Mutating a minibinder against a bacterial ACT domain-containing protein

The target sequence is: MSERLELPLHDQRALAKVLTALTRTGCTATSVRANFGDSYSAVITIEGAPLNLRRLTAMISRLISTHQEEYR

The starting binder, 84 residues long, is: SDPYEAIFAEAFSENGSGNFQVEVPAKLREILKEILKIIKEAAKQGVKSLLLIRPSSKRSKLADEKIRELAKKLGIKLKLSPVN

Structure prediction before any mutation:
Amino acid sequence: MSERLELPLHDQRALAKVLTALTRTGCTATSVRANFGDSYSAVITIEGAPLNLRRLTAMISRLISTHQEEYR
Amino acid sequence: SDPYEAIFAEAFSENGSGNFQVEVPAKLREILKEILKIIKEAAKQGVKSLLLIRPSSKRSKLADEKIRELAKKLGIKLKLSPVN
């Protein structure tokens, strides 16, 4: 199952942590597009089983919340 | 011109004058460190294709060279693009 994730990132360090979460959830990234311009963002194409994709989404949501003062 | 290009040109002179030391602004040094870290993490994940959009500079050959060198060493197809 393939998914495209569009991620608003609070700082430049968040993307590496997201990539680490891929390994921990058993998902695989096939491509990564990182933008370090006026704001930080990434578009990641990932593959994984539906359960693993749900676990990845939960981990990413927490990682983004931890890097911001707040929130999802 | 692009403010990031001016900073890179100032910090990474291709022909460095005499015994002049080239300083990289702290903000740009952090971006470079993170790009290198992302390339290493992508290699661990088996990512084969990576597009990095960041400020471009005609005079930042050393920074671009290091980024491409690491990507080549790790077997990643790297594309560097200017900020839109």

The site on the target combines a helix face (Arg13, Leu15, Ala16, Leu19, Thr20, Leu22 and Thr23), a strand from Thr28 to Asn35, and nearby loop residues including Gln12, Phe36, Gly37 and Tyr40. The binder lays its third helix against the target's helix and Phe36, while its first strand pairs with the target's strand through backbone hydrogen bonds.

All structures here are computer models, and every effect on binding is predicted from them rather than measured. Each step mutates the best binder so far, called the parent, and is compared with it.

1. Could p.Ser49Asp give the binder a tighter hold on the target? Yes, a much tighter hold is predicted. Position 49, in the binder's first strand, makes the same backbone hydrogen bond with target Val32 as serine or aspartate, so the contacts do not explain the gain. The new negative charge may suit a strand that carries the target's Arg33, though no salt bridge appears. This variant becomes the parent.

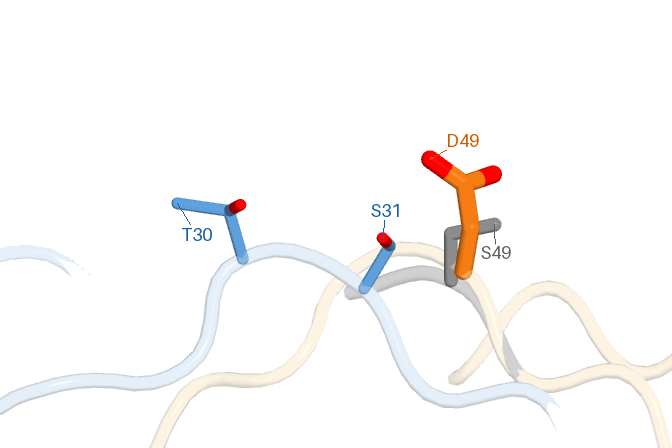
Close-up of p.Ser49Asp by target Thr30 and Ser31, with the old side chain gray, the new one orange and target residues blue. Dashes in these pictures mark polar contacts in a single prediction; a bond that most other predictions lack is treated as absent in the text.

2. What is the effect of p.Ile38Ser + p.Leu50Met + p.Arg54Pro on affinity? There is no discernible predicted effect. In the binder's helix, the smaller Ser38 keeps target Leu15 but loses Phe36. In its strand, Met50 covers target Val32 as leucine does, and Pro54 only grazes the target. Binder Val83 leaves target Gly37, while binder Ile35 and Leu52 pick up packing on Phe36, perhaps offsetting the losses. The parent stays.

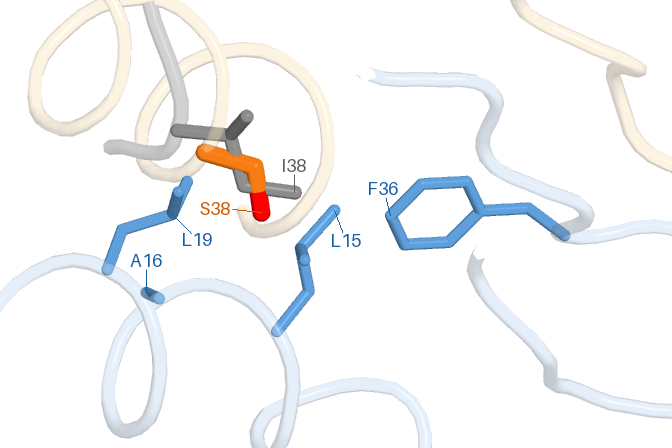
Close-up of p.Ile38Ser with target Leu15, Ala16, Leu19 and Phe36.

3. Briefly, what does p.Lys27Asn + p.Leu50Val + p.Leu51Ser do to binding? Essentially nothing, in the model. Binder position 27 only brushes target Tyr40 either way. The shorter Val50 hardly reaches target Val32, but binder Leu52 gains contact with target Ala34. Ser51 retains the backbone bonds to target Val32 and Ala34 and still rests on Arg33, suggesting that position 51 works mainly through its backbone. The parent is unchanged.

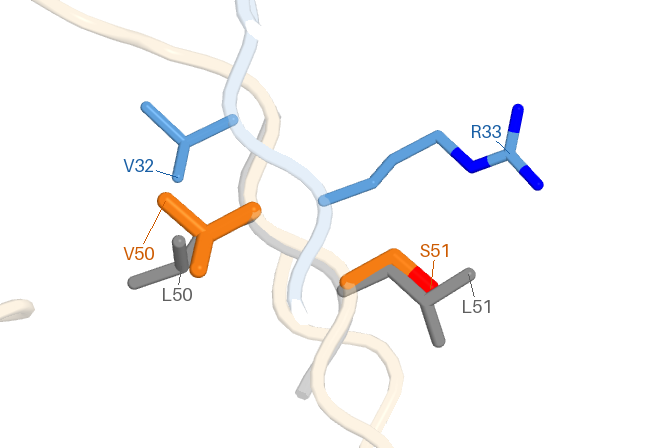
Close-up of p.Leu51Ser and p.Leu50Val with target Val32 and Arg33.

4. Does p.Leu80Ile weaken or strengthen the association with the target? It is predicted to weaken it greatly. Neither residue, in the binder's second strand, makes lasting contact with the target. Yet binder Ile31 loses target Phe36, and binder Ile38 gains target Gln12. Moving the side chain's branch point may disturb the binder's own packing and shift its helix, an indirect explanation at best. The mutation is dropped.

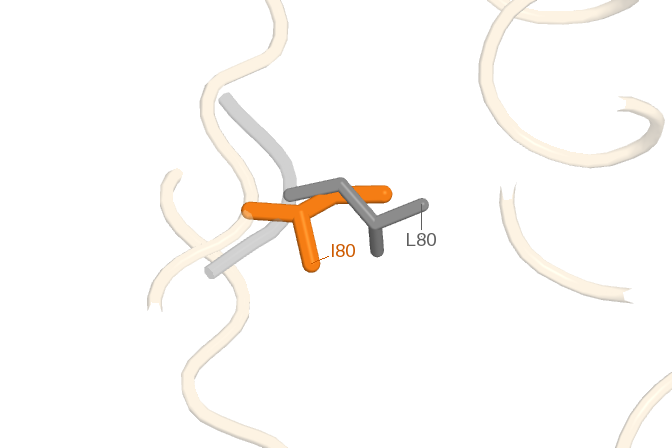
Close-up of p.Leu80Ile, with no target residue near enough to be drawn.

5. Could p.Ile53Lys tighten the binder's hold? No, the modelled hold stays similar. Like isoleucine, lysine at this strand position makes backbone bonds with target Ala34 and Phe36 and lies against Asn35, plausibly using the hydrocarbon part of its side chain. Binder Gln45 loses its packing on target Leu19 without evident cost. Ile53 stays.

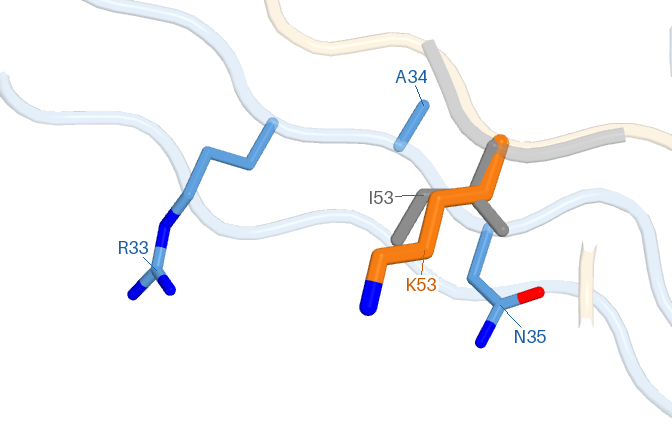
Close-up of p.Ile53Lys with target Arg33, Ala34 and Asn35.

6. How does p.Lys27Glu + p.Ile31Val + p.Lys48Arg affect affinity? Predicted affinity decreases sharply. Glu27, in the binder's helix, gives up a faint touch on target Tyr40. Val31 still meets target Phe36, and Arg48 keeps the loop's backbone bond to target Thr30. Such small differences do not account for the loss. The charge reversal or the shorter side chain against Phe36 could matter, but neither is tested alone. The set is discarded.

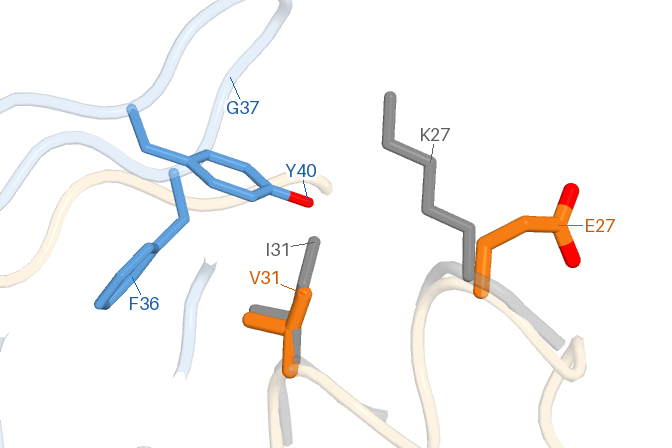
Close-up of p.Ile31Val and p.Lys27Glu with target Phe36, Gly37 and Tyr40.

7. In short, what does p.Gln45Ala + p.Leu52Ile + p.Ser60Thr mean for binding? It improves predicted binding. At the end of the binder's helix, Gln45 packs on target Leu19 and Leu22 and hydrogen-bonds to Thr23. Alanine keeps only Leu22 of these, but binder Ala45 and Val47 both gain backbone bonds to target Ala29, as though a smaller residue lets the chains draw closer. Binder Ile52 packs on target Phe36, which leucine only skims, and Thr60 stays off the interface. No single mutation can take the credit, and all three enter the new parent.

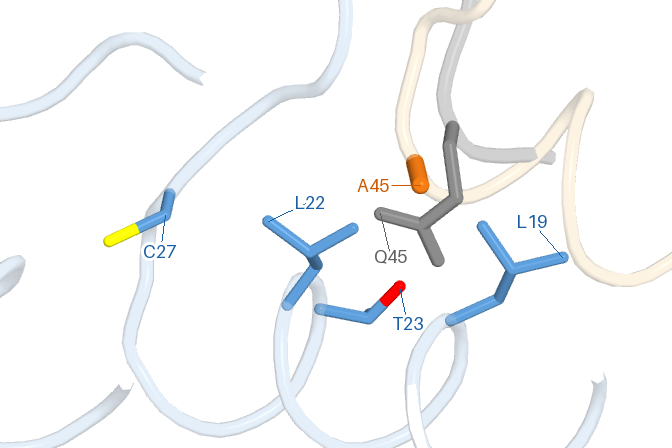
Close-up of p.Gln45Ala with target Leu19, Leu22, Thr23 and Cys27.

8. On this new parent, does p.Ile53Lys weaken or strengthen the association? It is predicted to do neither. The backbone bonds to target Ala34 and Phe36 persist, and lysine adds packing on target Asn35 that isoleucine lacks in this model. The extra contact brings no apparent benefit, so Ile53 remains.

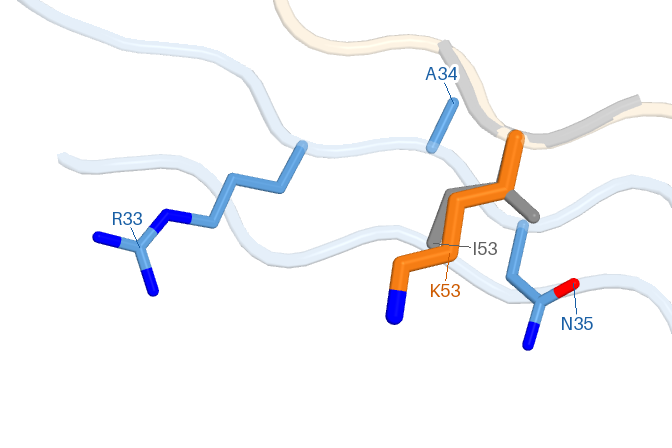
Close-up of p.Ile53Lys beside target Arg33, Ala34 and Asn35.

9. Could p.Ile38Phe + p.Asp49Gln + p.Pro55Val give a tighter hold? No, a looser hold is predicted. Binder Phe38 reaches beyond target Leu15 and Phe36 to Leu9, Val32 and Ala34. However, binder Glu41 loses its hydrogen bond to target Thr20 and Ala45 shifts from target Leu22 to Leu19, so the ring may be displacing the helix. Gln49 touches target Ser31 but gives up the negative charge and the parent's backbone bond to Thr30. Binder Val55 is marginal to the interface. The cause cannot be singled out, and the parent stands.

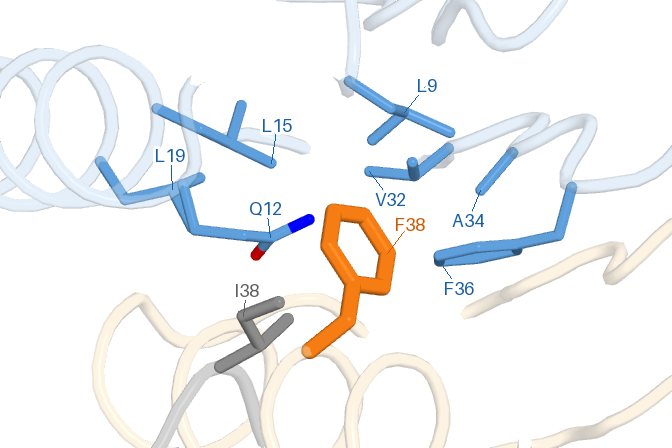
Close-up of p.Ile38Phe among target Leu9, Gln12, Leu15, Leu19, Val32, Ala34 and Phe36.

10. What effect does p.Val83Ala have on affinity? Computed affinity increases. Valine, in the binder's C-terminal loop, packs against target Gly37, whereas alanine scarcely reaches it. Less contact is favored here, possibly because the branched side chain crowds the target's loop. Ala83 is carried forward in the new parent.

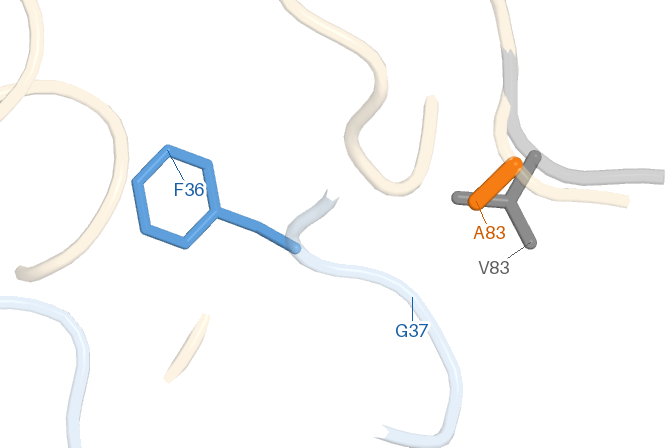
Close-up of p.Val83Ala with target Phe36 and Gly37.

11. Briefly, does p.Ile53Lys change binding now? No effect is predicted. Both residues make backbone bonds with target Ala34 and Phe36 and pack on Asn35. The same result on three parents suggests that strand pairing matters more here than the choice between these side chains. The parent keeps isoleucine.

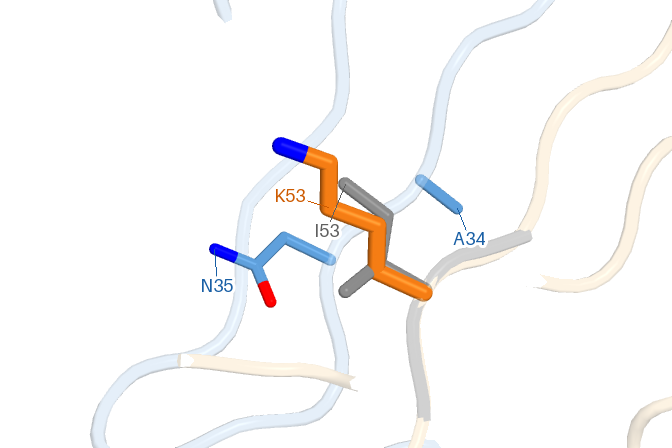
Close-up of p.Ile53Lys with target Ala34 and Asn35.

12. Does p.Lys48Leu weaken or strengthen the association? Neither, according to the model. This binder loop residue meets target Thr30 through a backbone hydrogen bond, which leucine makes just as lysine does. The positive charge therefore seems dispensable, but removing it gains nothing and Lys48 stays.

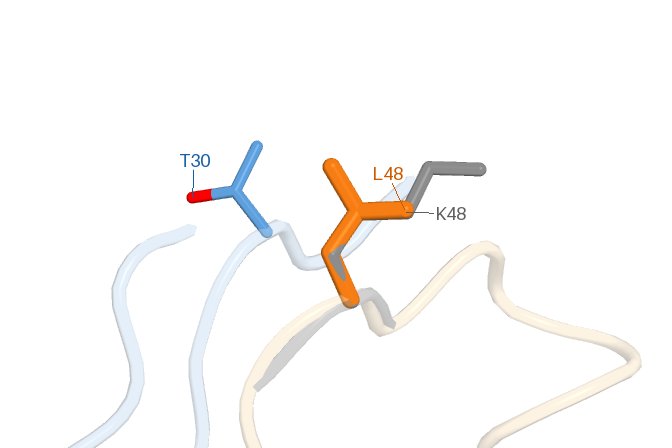
Close-up of p.Lys48Leu with target Thr30.

13. Could p.Val47Asp make the binder hold on more tightly? No, the predicted hold is far looser. Val47, in the loop between the binder's helix and strand, packs on target Ala29 and Val32 and makes a backbone bond with Ala29. With aspartate the model finds no reliable bound arrangement, so new contacts cannot be described. Burying a charge against these nonpolar residues is probably costly. Valine is retained.

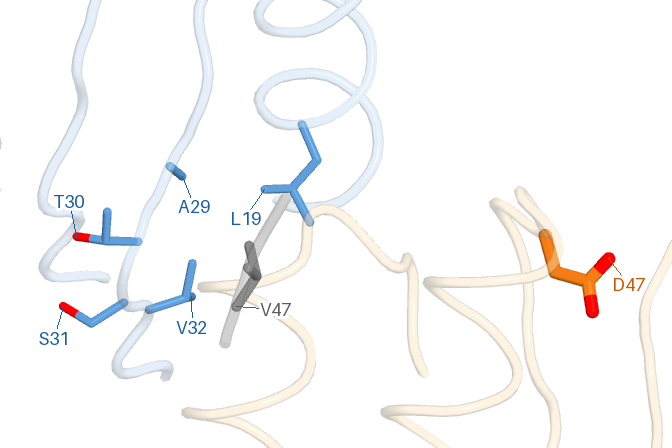
Close-up of p.Val47Asp, laid onto the parent's pose, with target Leu19, Ala29, Thr30, Ser31 and Val32.

14. How does affinity respond to p.Glu34Asp + p.Lys44Leu + p.Leu50Asp? It falls steeply in the prediction. In the binder's helix, the shorter Asp34 keeps target Gln12 but loses Arg13, and position 44 still just brushes target Thr23. Asp50 trades nonpolar packing on target Val32 for polar bonds, including a hydrogen bond to Ser31 and a salt bridge with Arg33. Meanwhile binder Val47 loses target Val32, Lys48 loses Thr30 and Ile31 loses Phe36. The strand pairing seems to rearrange, and the new bonds apparently do not compensate. None of these mutations is kept.

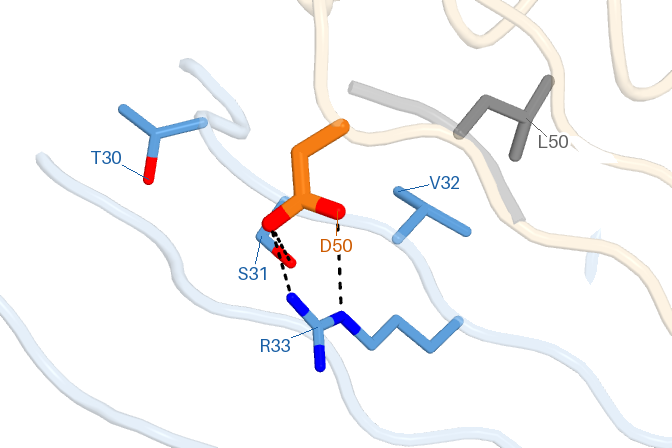
Close-up of p.Leu50Asp with target Thr30, Ser31, Val32 and Arg33.

15. What does p.Ile52Val do to binding? Nothing discernible is predicted. Valine packs on target Phe36 as isoleucine does. Both are branched, nonpolar residues well suited to a strand, and the extra carbon appears unnecessary. The parent keeps Ile52.

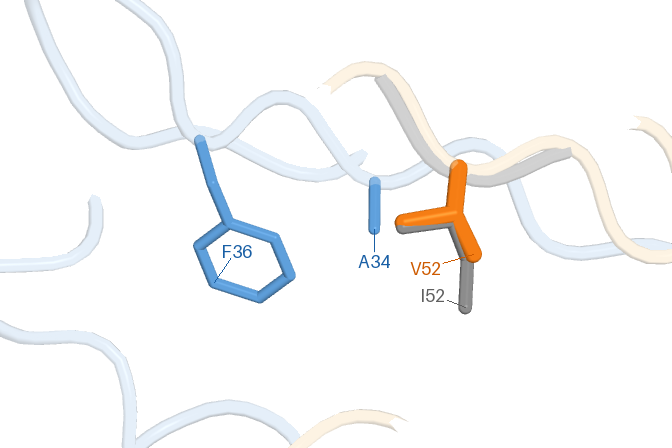
Close-up of p.Ile52Val with target Ala34 and Phe36.

16. Does p.Ala45Phe weaken or strengthen the association? It weakens the modelled association considerably. The ring touches target Leu19, Leu22, Thr23 and Ala29, more than alanine does. But the backbone bonds from binder positions 45 and 47 to target Ala29 disappear, and binder Lys37 leaves target Ala16. The bulk likely props the chains apart, consistent with the idea from step 7 that this corner suits a small residue. Ala45 stays.

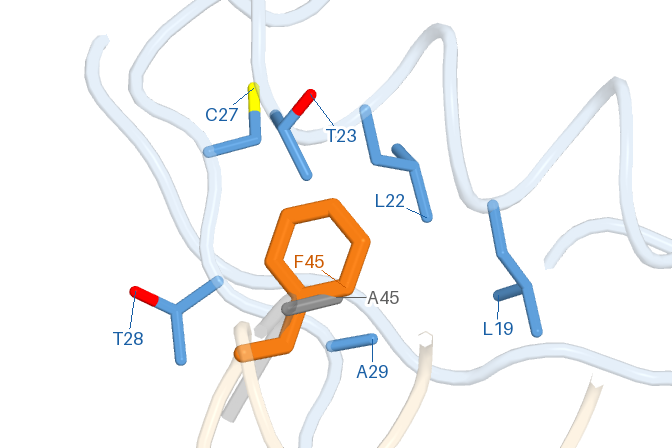
Close-up of p.Ala45Phe with target Leu19, Leu22, Thr23, Cys27, Thr28 and Ala29.

17. Could p.Leu50Lys give the binder a firmer grip? No, a far weaker grip is predicted, and the model cannot settle on a dependable placement for the binder. Leucine packs on target Val32, and lysine would bring a charge to that nonpolar contact. Methionine and valine are tolerated in steps 2 and 3, while aspartate belongs to the losing set of step 14, so this position appears to need a nonpolar side chain. Leu50 remains.

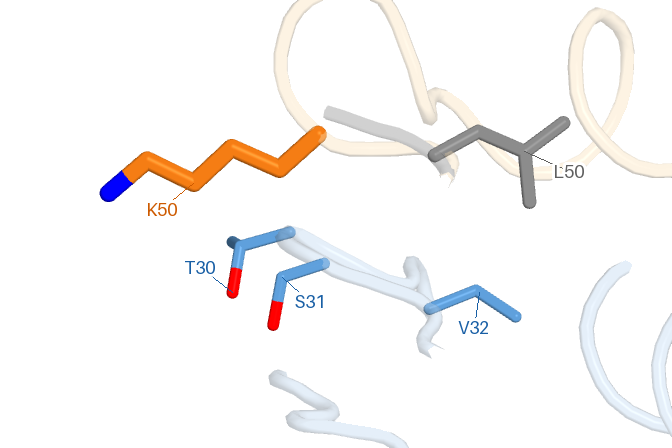
Close-up of p.Leu50Lys with target Thr30, Ser31 and Val32.

18. What is the effect of p.Ile38Leu + p.Asp49Glu + p.Leu50Val on affinity? Predicted affinity decreases greatly. Binder Leu38 keeps target Leu15 but loses Ala16 and Phe36, and binder Glu34, Lys37 and Glu41 lose target Arg13, Ala16 and Leu19, respectively. Glu49 retains the charge and touches target Ser31, but lacks the backbone bond to Thr30. Val50 hardly meets target Val32. Since Val50 and a serine at 38 are each tolerated in earlier sets, the cost may come from the combination or from Glu49. The parent stands.

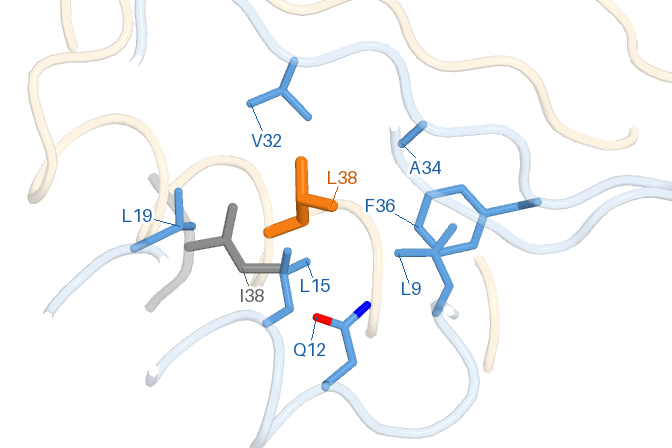
Close-up of p.Ile38Leu among target Leu9, Gln12, Leu15, Leu19, Val32, Ala34 and Phe36.

The best design overall is the one from step 10, carrying p.Gln45Ala + p.Ser49Asp + p.Leu52Ile + p.Ser60Thr + p.Val83Ala. It is predicted to bind far better than the starting binder, and its interface is modelled with confidence.

Its sequence is: SDPYEAIFAEAFSENGSGNFQVEVPAKLREILKEILKIIKEAAKAGVKDLLIIRPSSKRTKLADEKIRELAKKLGIKLKLSPAN

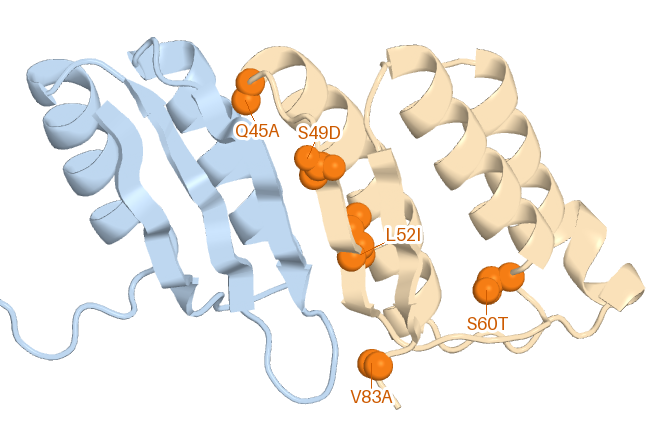
The whole final complex, with the target pale blue, the binder pale orange and side chains that differ from the start as orange spheres.

So what does this target want from a binder? The predictions favor an unbroken run of backbone hydrogen bonds, from binder positions 45, 47, 48, 49, 51 and 53 to the target's Ala29, Thr30, Val32, Ala34 and Phe36. Side chains at 48, 51 and 53 have some freedom. At 49, aspartate is clearly preferred to serine, and glutamine and glutamate appear only in losing sets.

Beside that pairing, the models favor nonpolar residues at binder positions 47 and 50 against target Val32, and isoleucine or valine at 52 against target Phe36. Along the binder's helix, the best design puts Ile31 on target Phe36, Ile38 on Leu15, Ala16 and Phe36, Glu34 on Gln12 and Arg13, and Glu41 on Leu19 and Thr20, although none of these is tested alone. Small residues are favored at binder positions 45 and 83.

The predictions argue against a charge at binder position 47 or 50, a bulky ring at 45 and perhaps 38, and replacing Leu80 with isoleucine, even though it lies off the interface. Extra contacts are not expected to help when they come at the expense of the strand pairing.